Target, a Roadblock/LAMTOR2 domain-containing protein from Rotaria sp. Silwood1: MLKPKALSEVLAQVTNGGIQSTVLLTRDGALLAYSGFEAKDAKIIAAMASSIFAAHQRVRQTPGSALPHSIVGSGDLNMILLDAEEGKMAIASVATQLVCMVAKTNVQLGMLKAKMDALSSYLQEPLRQVSQSNN

Starting nanobody: QVQLVESGGGLVQAGGSLRLSCTASGRSDSIRAMAWFRQAPGKEREFLATVLFSLGMKYYMDSVKGRFTISRDKGKNTVYLQMDSLKPEDTAVYYCTAVDEDDDDEMYWGQGTQVTVSS

Predicted starting complex, target first:
Amino acid sequence: MLKPKALSEVLAQVTNGGIQSTVLLTRDGALLAYSGFEAKDAKIIAAMASSIFAAHQRVRQTPGSALPHSIVGSGDLNMILLDAEEGKMAIASVATQLVCMVAKTNVQLGMLKAKMDALSSYLQEPLRQVSQSNN
Amino acid sequence: QVQLVESGGGLVQAGGSLRLSCTASGRSDSIRAMAWFRQAPGKEREFLATVLFSLGMKYYMDSVKGRFTISRDKGKNTVYLQMDSLKPEDTAVYYCTAVDEDDDDEMYWGQGTQVTVSS
């Protein structure tokens, strides 16, 4: 069973190379683990990331509708990529949870996506176990 | 409780500009981030821009980056959305949202303001 401290250590392994913070959160925005920024900022990022993801996860088939280029995936939302003056943000689903990465502007979006994919692959089974024990 | 009031919506010609504002009241001193979303007729709600107060970081959805600018009035819980180079596709109800430190799992939502961009 993976504890919050152990999750934070896993997140720390990817919080480098321009990745400023990595945050694990529930779909409702509750902070589960984090690395990089302080807890107070990680909680705000978690709440905002969950709201952004929720707004786009309910995409319904509407004839002629197009998703913004920031949206990765179709039907089932997999990842949102945000590009900004001060950096980049990625939000992805892993098992029943969400992961958010905040990166500096010089991190290429392709690299950010690759790091998120790698982390998501690693976390899939541990998060499945946590979800089953969260009653 | 936090209450959000948007203003500045209206009718504008394509290529024009509008500036939306959103003011938080009530227990607004614990707000730590604010954002703009919109919902066009027949579409799902979409995220546009956010500002994270303590970090000073701003993020934009790719569809509006370079055309929309979010800003915050220092010393007040007021944010703005400057919308330039408006297109008919920007026609929507625009919602202001806020994240409060004390209600960490909830976002507050304003009533929305209509923006209509005519060709």
């Amino acid at each position: 069973m993976l504890k919050p401290k152990a999750l934070s250590e896993v997140l720390a392994q990817v919080t480098n190379g321009g990745i400023q913070s990595t945050v694990l959160l529930t779909r409702d925005g509750a902070l589960l683990a984090y690395s990089g920024f302080e807890a107070k900022d990680a909680k705000i990022i978690a709440a905002m990331a969950s709201s952004i993801f929720a707004a786009h996860q309910r995409v319904r088939q509407t004839p002629g509708s197009a998703l913004p280029h920031s949206i990765v995936g179709s039907g089932d939302l997999n990842m949102i990529l945000l590009d900004a003056e001060e950096g980049k943000m990625a939000i992805a689903s892993v098992a029943t949870q969400l992961v958010c990465m905040v990166a500096k502007t010089n991190v290429q979006l392709g690299m950010l996506k690759a790091k998120m994919d790698a982390l998501s692959s690693y976390l899939q089974e541990p998060l499945r176990q946590v979800s089953q024990s969260n009653n | 409780q936090v209450q959000l009031v948007e203003s500045g919506g209206g009718l504008v010609q394509a290529g024009g500009s509008l500036r939306l504002s959103c003011t938080a009241s009530g227990r607004s001193d614990s707000i730590r981030a604010m954002a703009w979303f919109r919902q066009a007729p027949g579409k799902e709600r979409e995220f546009l821009a956010t500002v994270l107060f303590s970090l000073g970081m701003k993020y934009y959805m790719d569809s509006v980056k370079g055309r929309f600018t979010i800003s915050r009035d220092k010393g007040k819980n007021t944010v703005y959305l400057q919308m330039d180079s408006l297109k008919p596709e920007d026609t929507a109800v625009y919602y202001c949202t806020a994240v409060d430190e004390d209600d960490d799992d909830e976002m507050y939502w304003g009533q929305g303001t209509q923006v209509t961009v005519s060709s």

The site spanned a helical face of the target, including I44, M48 and S51, and neighboring strands carrying L82 and M89, with acidic D41, D83 and E86 nearby. The nanobody met it with all three binding loops (CDR1, CDR2 and CDR3) and part of its framework. Residues are numbered sequentially along each chain.

Plausible as they may seem, all structures and binding effects here were computed, not measured. Each mutant carried replacements in the nanobody and was compared with the parent sequence, the best design up to that point.

## Mutant 1

L55P, G56M and K58F together gave a large predicted loss. In this stretch of CDR2, L55 had rested on target F37 and D41, G56 had grazed target E86, and K58 had made a backbone hydrogen bond to E86. The mutant could not be placed reliably on the target. Restricting the backbone with proline or removing a flexible glycine may have distorted the loop.

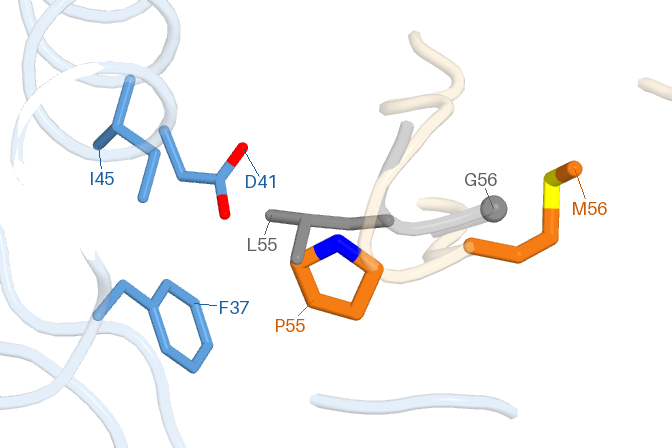
L55P and G56M near target F37, D41 and I45, with old side chains gray, new ones orange and target residues blue. These views use one predicted model apiece and draw its polar contacts as dashes; the text goes by what most predictions agree on, which may be fewer bonds.

## Mutant 2

With Y59R and D105V, predicted binding improved, giving a new parent sequence. Arginine kept the tyrosine's contacts with target K88 and M89, traded A84 for L82 and G87, and hydrogen-bonded to the K88 backbone. In CDR3, position 105 moved from target A30 to A47, a nonpolar neighbor suited to valine. Either replacement could have been responsible.

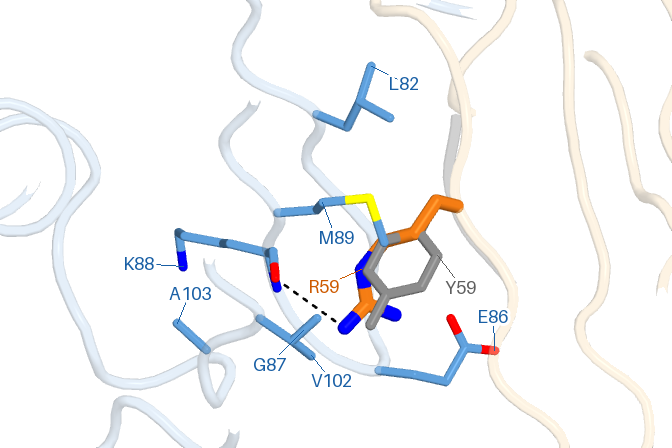
Y59R beside target L82, G87, K88 and M89.

## Mutant 3

R59W alone raised predicted affinity and was kept. Tryptophan preserved the hydrogen bond to the target's K88 backbone and the packing on L82 and M89, while reaching M48 and V102. Its broad ring probably covered this hydrophobic patch more fully.

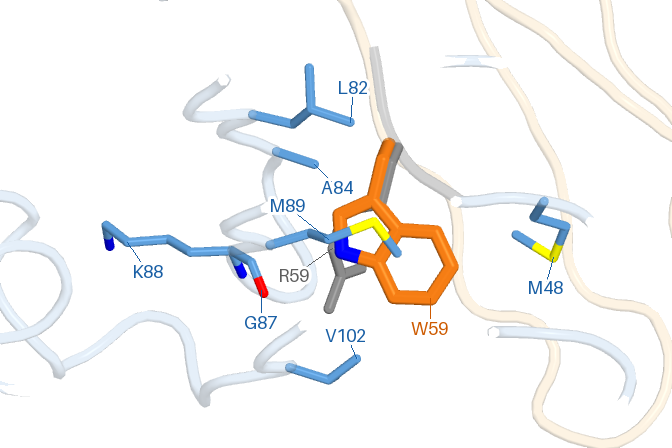
R59W among target M48, L82, K88, M89 and V102.

## Mutant 4

M107F left predicted binding essentially unchanged and was not adopted. Both side chains lay against target S51, a small polar residue that apparently offered an aromatic ring little extra.

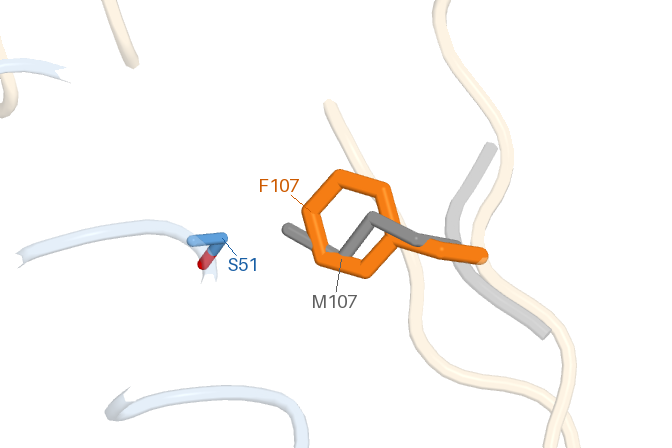
M107F next to target S51.

## Mutant 5

The combination of L52F, K58R and W59Y produced a predicted gain and became the parent sequence. Leucine 52 had touched target I44 and I45, and phenylalanine extended this to M48 and M89. R58 formed a salt bridge with target E86, which lysine had only brushed. Tyrosine 59 gave up target M48, V102 and the K88 hydrogen bond, so the other two replacements may have compensated.

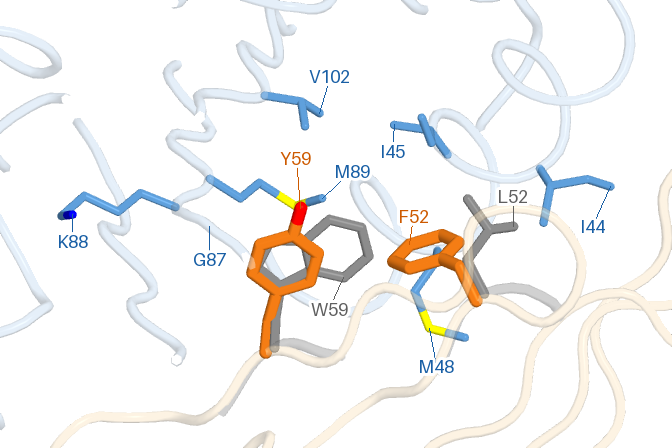
W59Y and L52F with target I44, I45, M48, K88 and M89.

## Mutant 6

Predicted affinity fell sharply with R58K and V99Y. Lysine lost the salt bridge to target E86 despite carrying the same charge, perhaps because arginine reaches farther. Tyrosine retained the valine's contacts with target I44, A47 and M48 and added a hydrogen bond to S51. That bond did not rescue the pair, and the ring may itself have been too bulky.

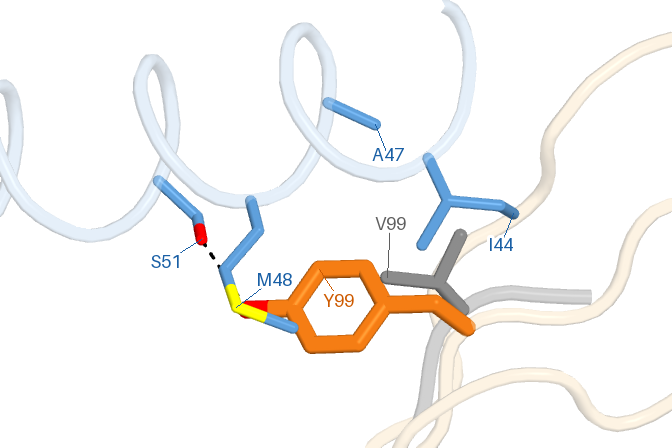
V99Y against target I44, A47, M48 and S51.

## Mutant 7

The single reversion F52L was predicted to destabilize the complex. Where phenylalanine had packed against target I44, I45, M48 and M89, leucine only skimmed I45. This isolated the value of F52, whose ring seemed to bridge the target's helix and strand.

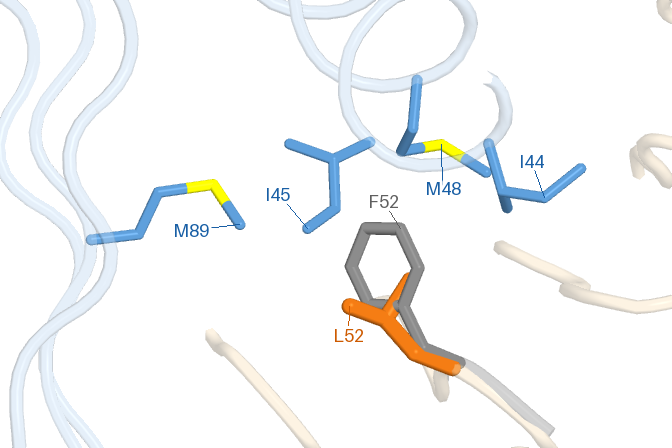
F52L facing target I44, I45, M48 and M89.

## Mutant 8

A33L, Y59D and M107H brought a large predicted loss. No dependable binding arrangement emerged, leaving the cause open. A33 had sat just at the edge of target I44 and M48, and M107 against M48 and S51. Y59 had covered target L82, K88 and M89, where a short, charged aspartate would be expected to fit poorly.

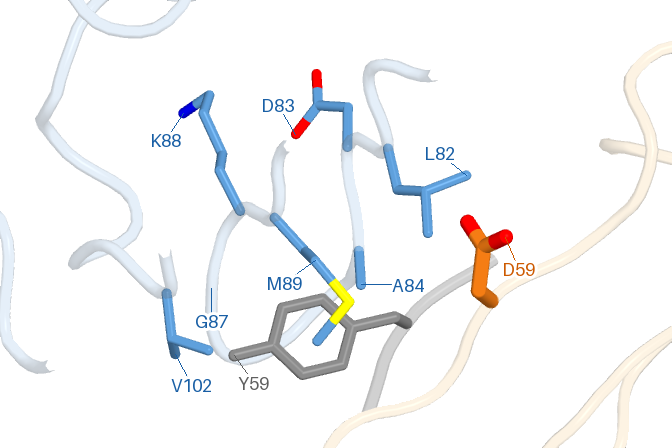
Y59D near target L82, D83, K88 and M89.

## Mutant 9

G56Y, M57N and V99I made no appreciable difference to predicted binding, so the parent sequence stayed. Position 56 remained barely in reach of target E86, and asparagine lost the methionine's packing on target F37 and V102. Isoleucine matched the valine's contacts with target I44, A47 and M48, suggesting room for a modestly larger aliphatic group.

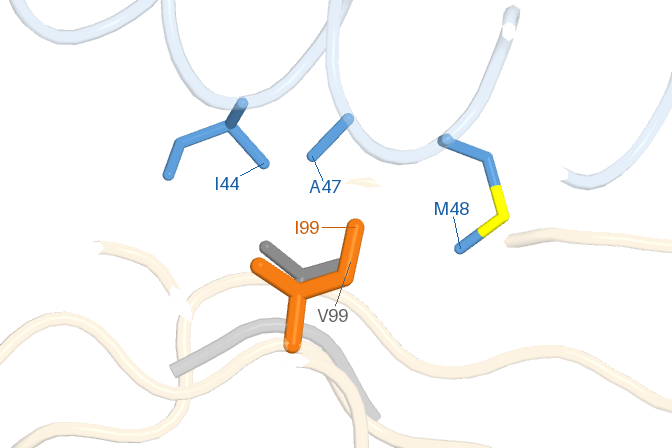
V99I beside target I44, A47 and M48.

## Mutant 10

Together, R32L, F52M and V99F greatly reduced predicted binding. Position 32, in CDR1, still touched target I44, but methionine 52 kept only M48 of the ring's four target partners, and phenylalanine 99 lost I44. Thinner coverage of the helix was a likely contributor.

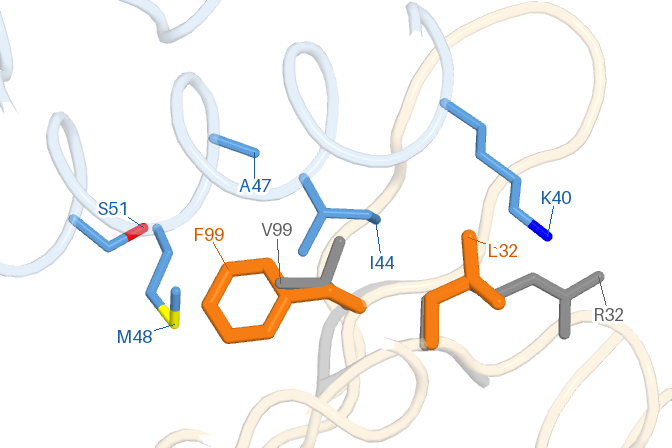
V99F and R32L along target K40, I44, A47 and M48.

## Mutant 11

For F52T with S54K, the predicted loss was large. Lysine replaced the serine's hydrogen bond to target D41 with salt bridges to E38 and D41, while little threonine hardly reached target I45. Nanobody V99 and E101 also lost contact with target I44. The new charge pairs apparently could not offset the missing hydrophobic packing.

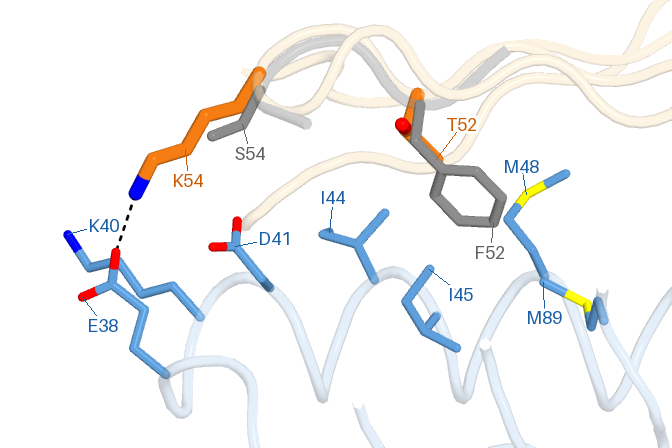
F52T and S54K near target E38, D41, I44, I45 and M48.

## Mutant 12

Y59R and T97L were predicted to stabilize the complex, and both were carried forward. Arginine added target D83 and G87 to the tyrosine's contacts and restored the hydrogen bond to the K88 backbone. In CDR3, leucine packed against target M48, a hydrophobic partner that threonine had scarcely reached. Nanobody E101 also gained a salt bridge to target K43. The two replacements' shares could not be separated.

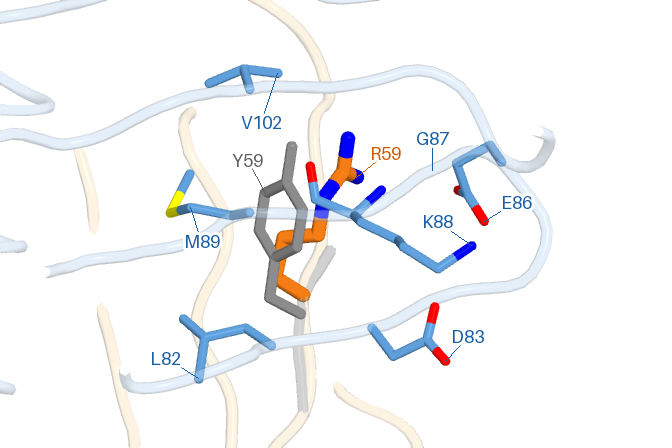
Y59R alongside target L82, D83, G87, K88 and M89.

## Mutant 13

R32T and L55F caused a steep fall in predicted affinity. Threonine still met target I44, and phenylalanine added I45 to the leucine's contacts with target F37 and D41. Some contacts shifted elsewhere, including the loss of nanobody V99 from target I44, but these changes did not clearly explain so large an effect.

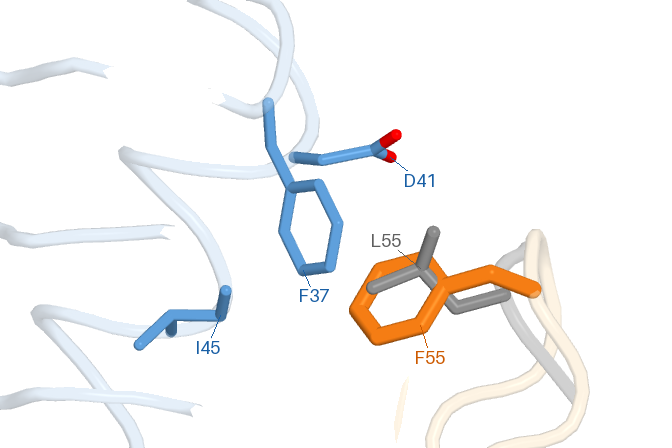
L55F with target F37, D41 and I45.

## Mutant 14

Predicted binding was much reduced by R32V, R58K and R59W. Valine stayed on target I44, but lysine again failed to pair with target E86. Tryptophan packed broadly, this time without the hydrogen bond to the target's K88 backbone, and nanobody Y60 lost its backbone bond to target D83. Tryptophan's earlier advantage may have depended on its neighbors, or been outweighed here.

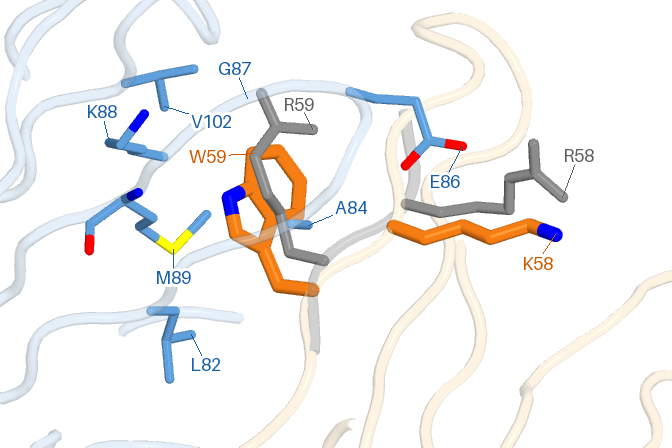
R59W and R58K near target L82, E86, K88 and M89.

## Mutant 15

L55K had no clear effect on predicted affinity and was not retained. Lysine still lay against target F37 and turned the contact with D41 into a salt bridge. The cost of stripping water from the charges may have canceled their attraction.

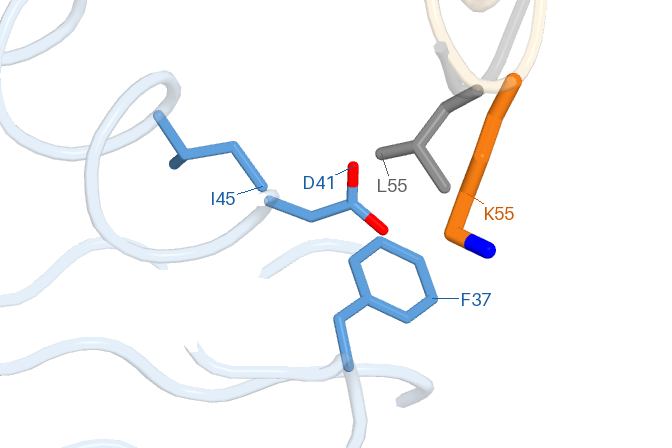
L55K beside target F37, D41 and I45.

## Mutant 16

A predicted loss followed T50F, R58Y and L97I. Phenylalanine 50 extended from target M48 to I52 and M89, but nanobody F52 lost M48 and M89, as though the rings competed for space. Tyrosine could not maintain the salt bridge to target E86, and isoleucine 97 lost the leucine's hold on target M48.

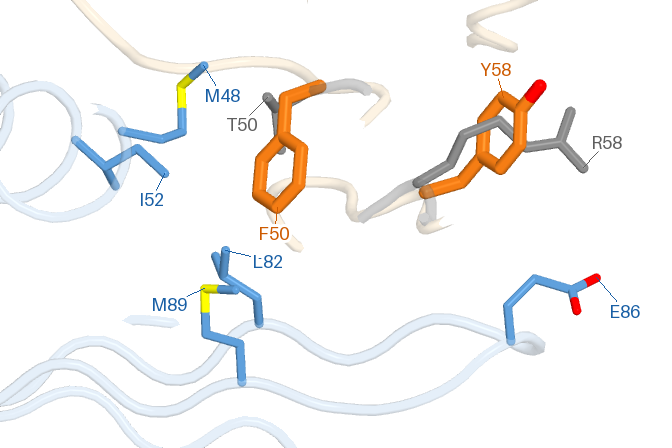
T50F and R58Y with target M48, I52, E86 and M89.

## Mutant 17

With S54H and M57I, predicted binding stayed about the same, and the parent sequence stood. Histidine kept the hydrogen bond to target D41 and added packing there, while isoleucine withdrew from target M89 and largely from V102. The effects may have been small or offsetting.

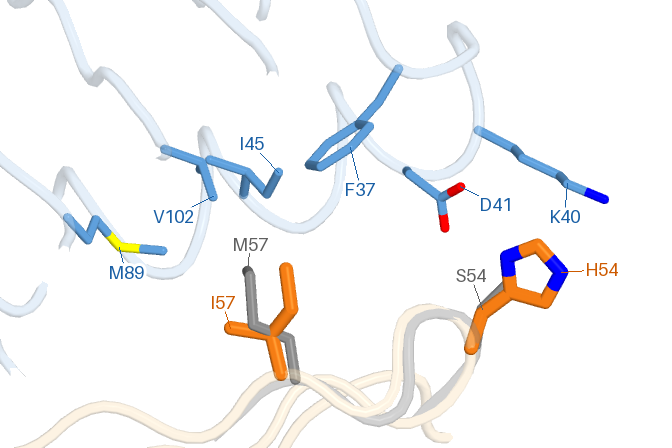
S54H and M57I near target F37, D41, M89 and V102.

## What the target favors

The best design was mutant 12, with a large predicted gain over the start and a confidently modelled interface. It carried L52F, K58R, Y59R, T97L and D105V.

Final nanobody: QVQLVESGGGLVQAGGSLRLSCTASGRSDSIRAMAWFRQAPGKEREFLATVFFSLGMRRYMDSVKGRFTISRDKGKNTVYLQMDSLKPEDTAVYYCLAVDEDDDVEMYWGQGTQVTVSS

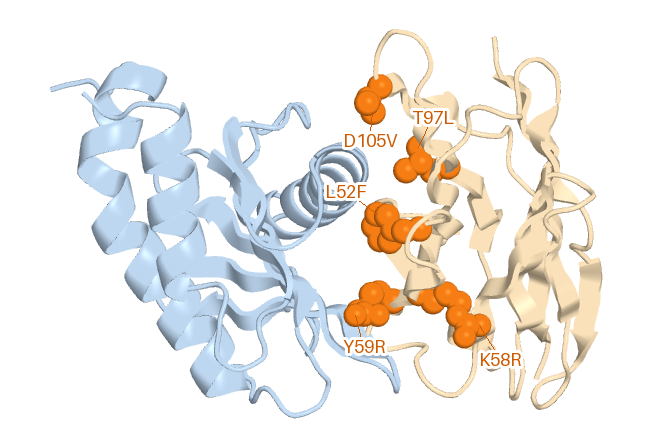
The final complex, with the target pale blue, the nanobody pale orange and side chains that differ from the start as orange spheres.

The predictions favor hydrophobic coverage of target I44, I45, M48 and M89, most clearly by phenylalanine at nanobody position 52. Leucine at 97 and valine or isoleucine at 99 fit alongside it on the helix. Beneath these loop contacts, the nanobody's framework F37 and F47 pack on target I52.

On the strand side, the predictions favor arginine at nanobody position 58, paired with target E86, although it was never tested alone. Position 59 suits a large side chain that lies over target L82 and M89 and can donate a hydrogen bond to the K88 backbone. Arginine does this in the final design, and tryptophan did so in an earlier setting. Near target D41, nanobody position 54 tolerates serine or histidine, and 55 leucine or lysine.

The firmest thing to avoid is shrinking nanobody F52. Replacing R32 or R58, or putting an aromatic ring at 50 or 99, also accompanied predicted losses, though always alongside other replacements. Extra salt bridges around target D41 brought no predicted gain.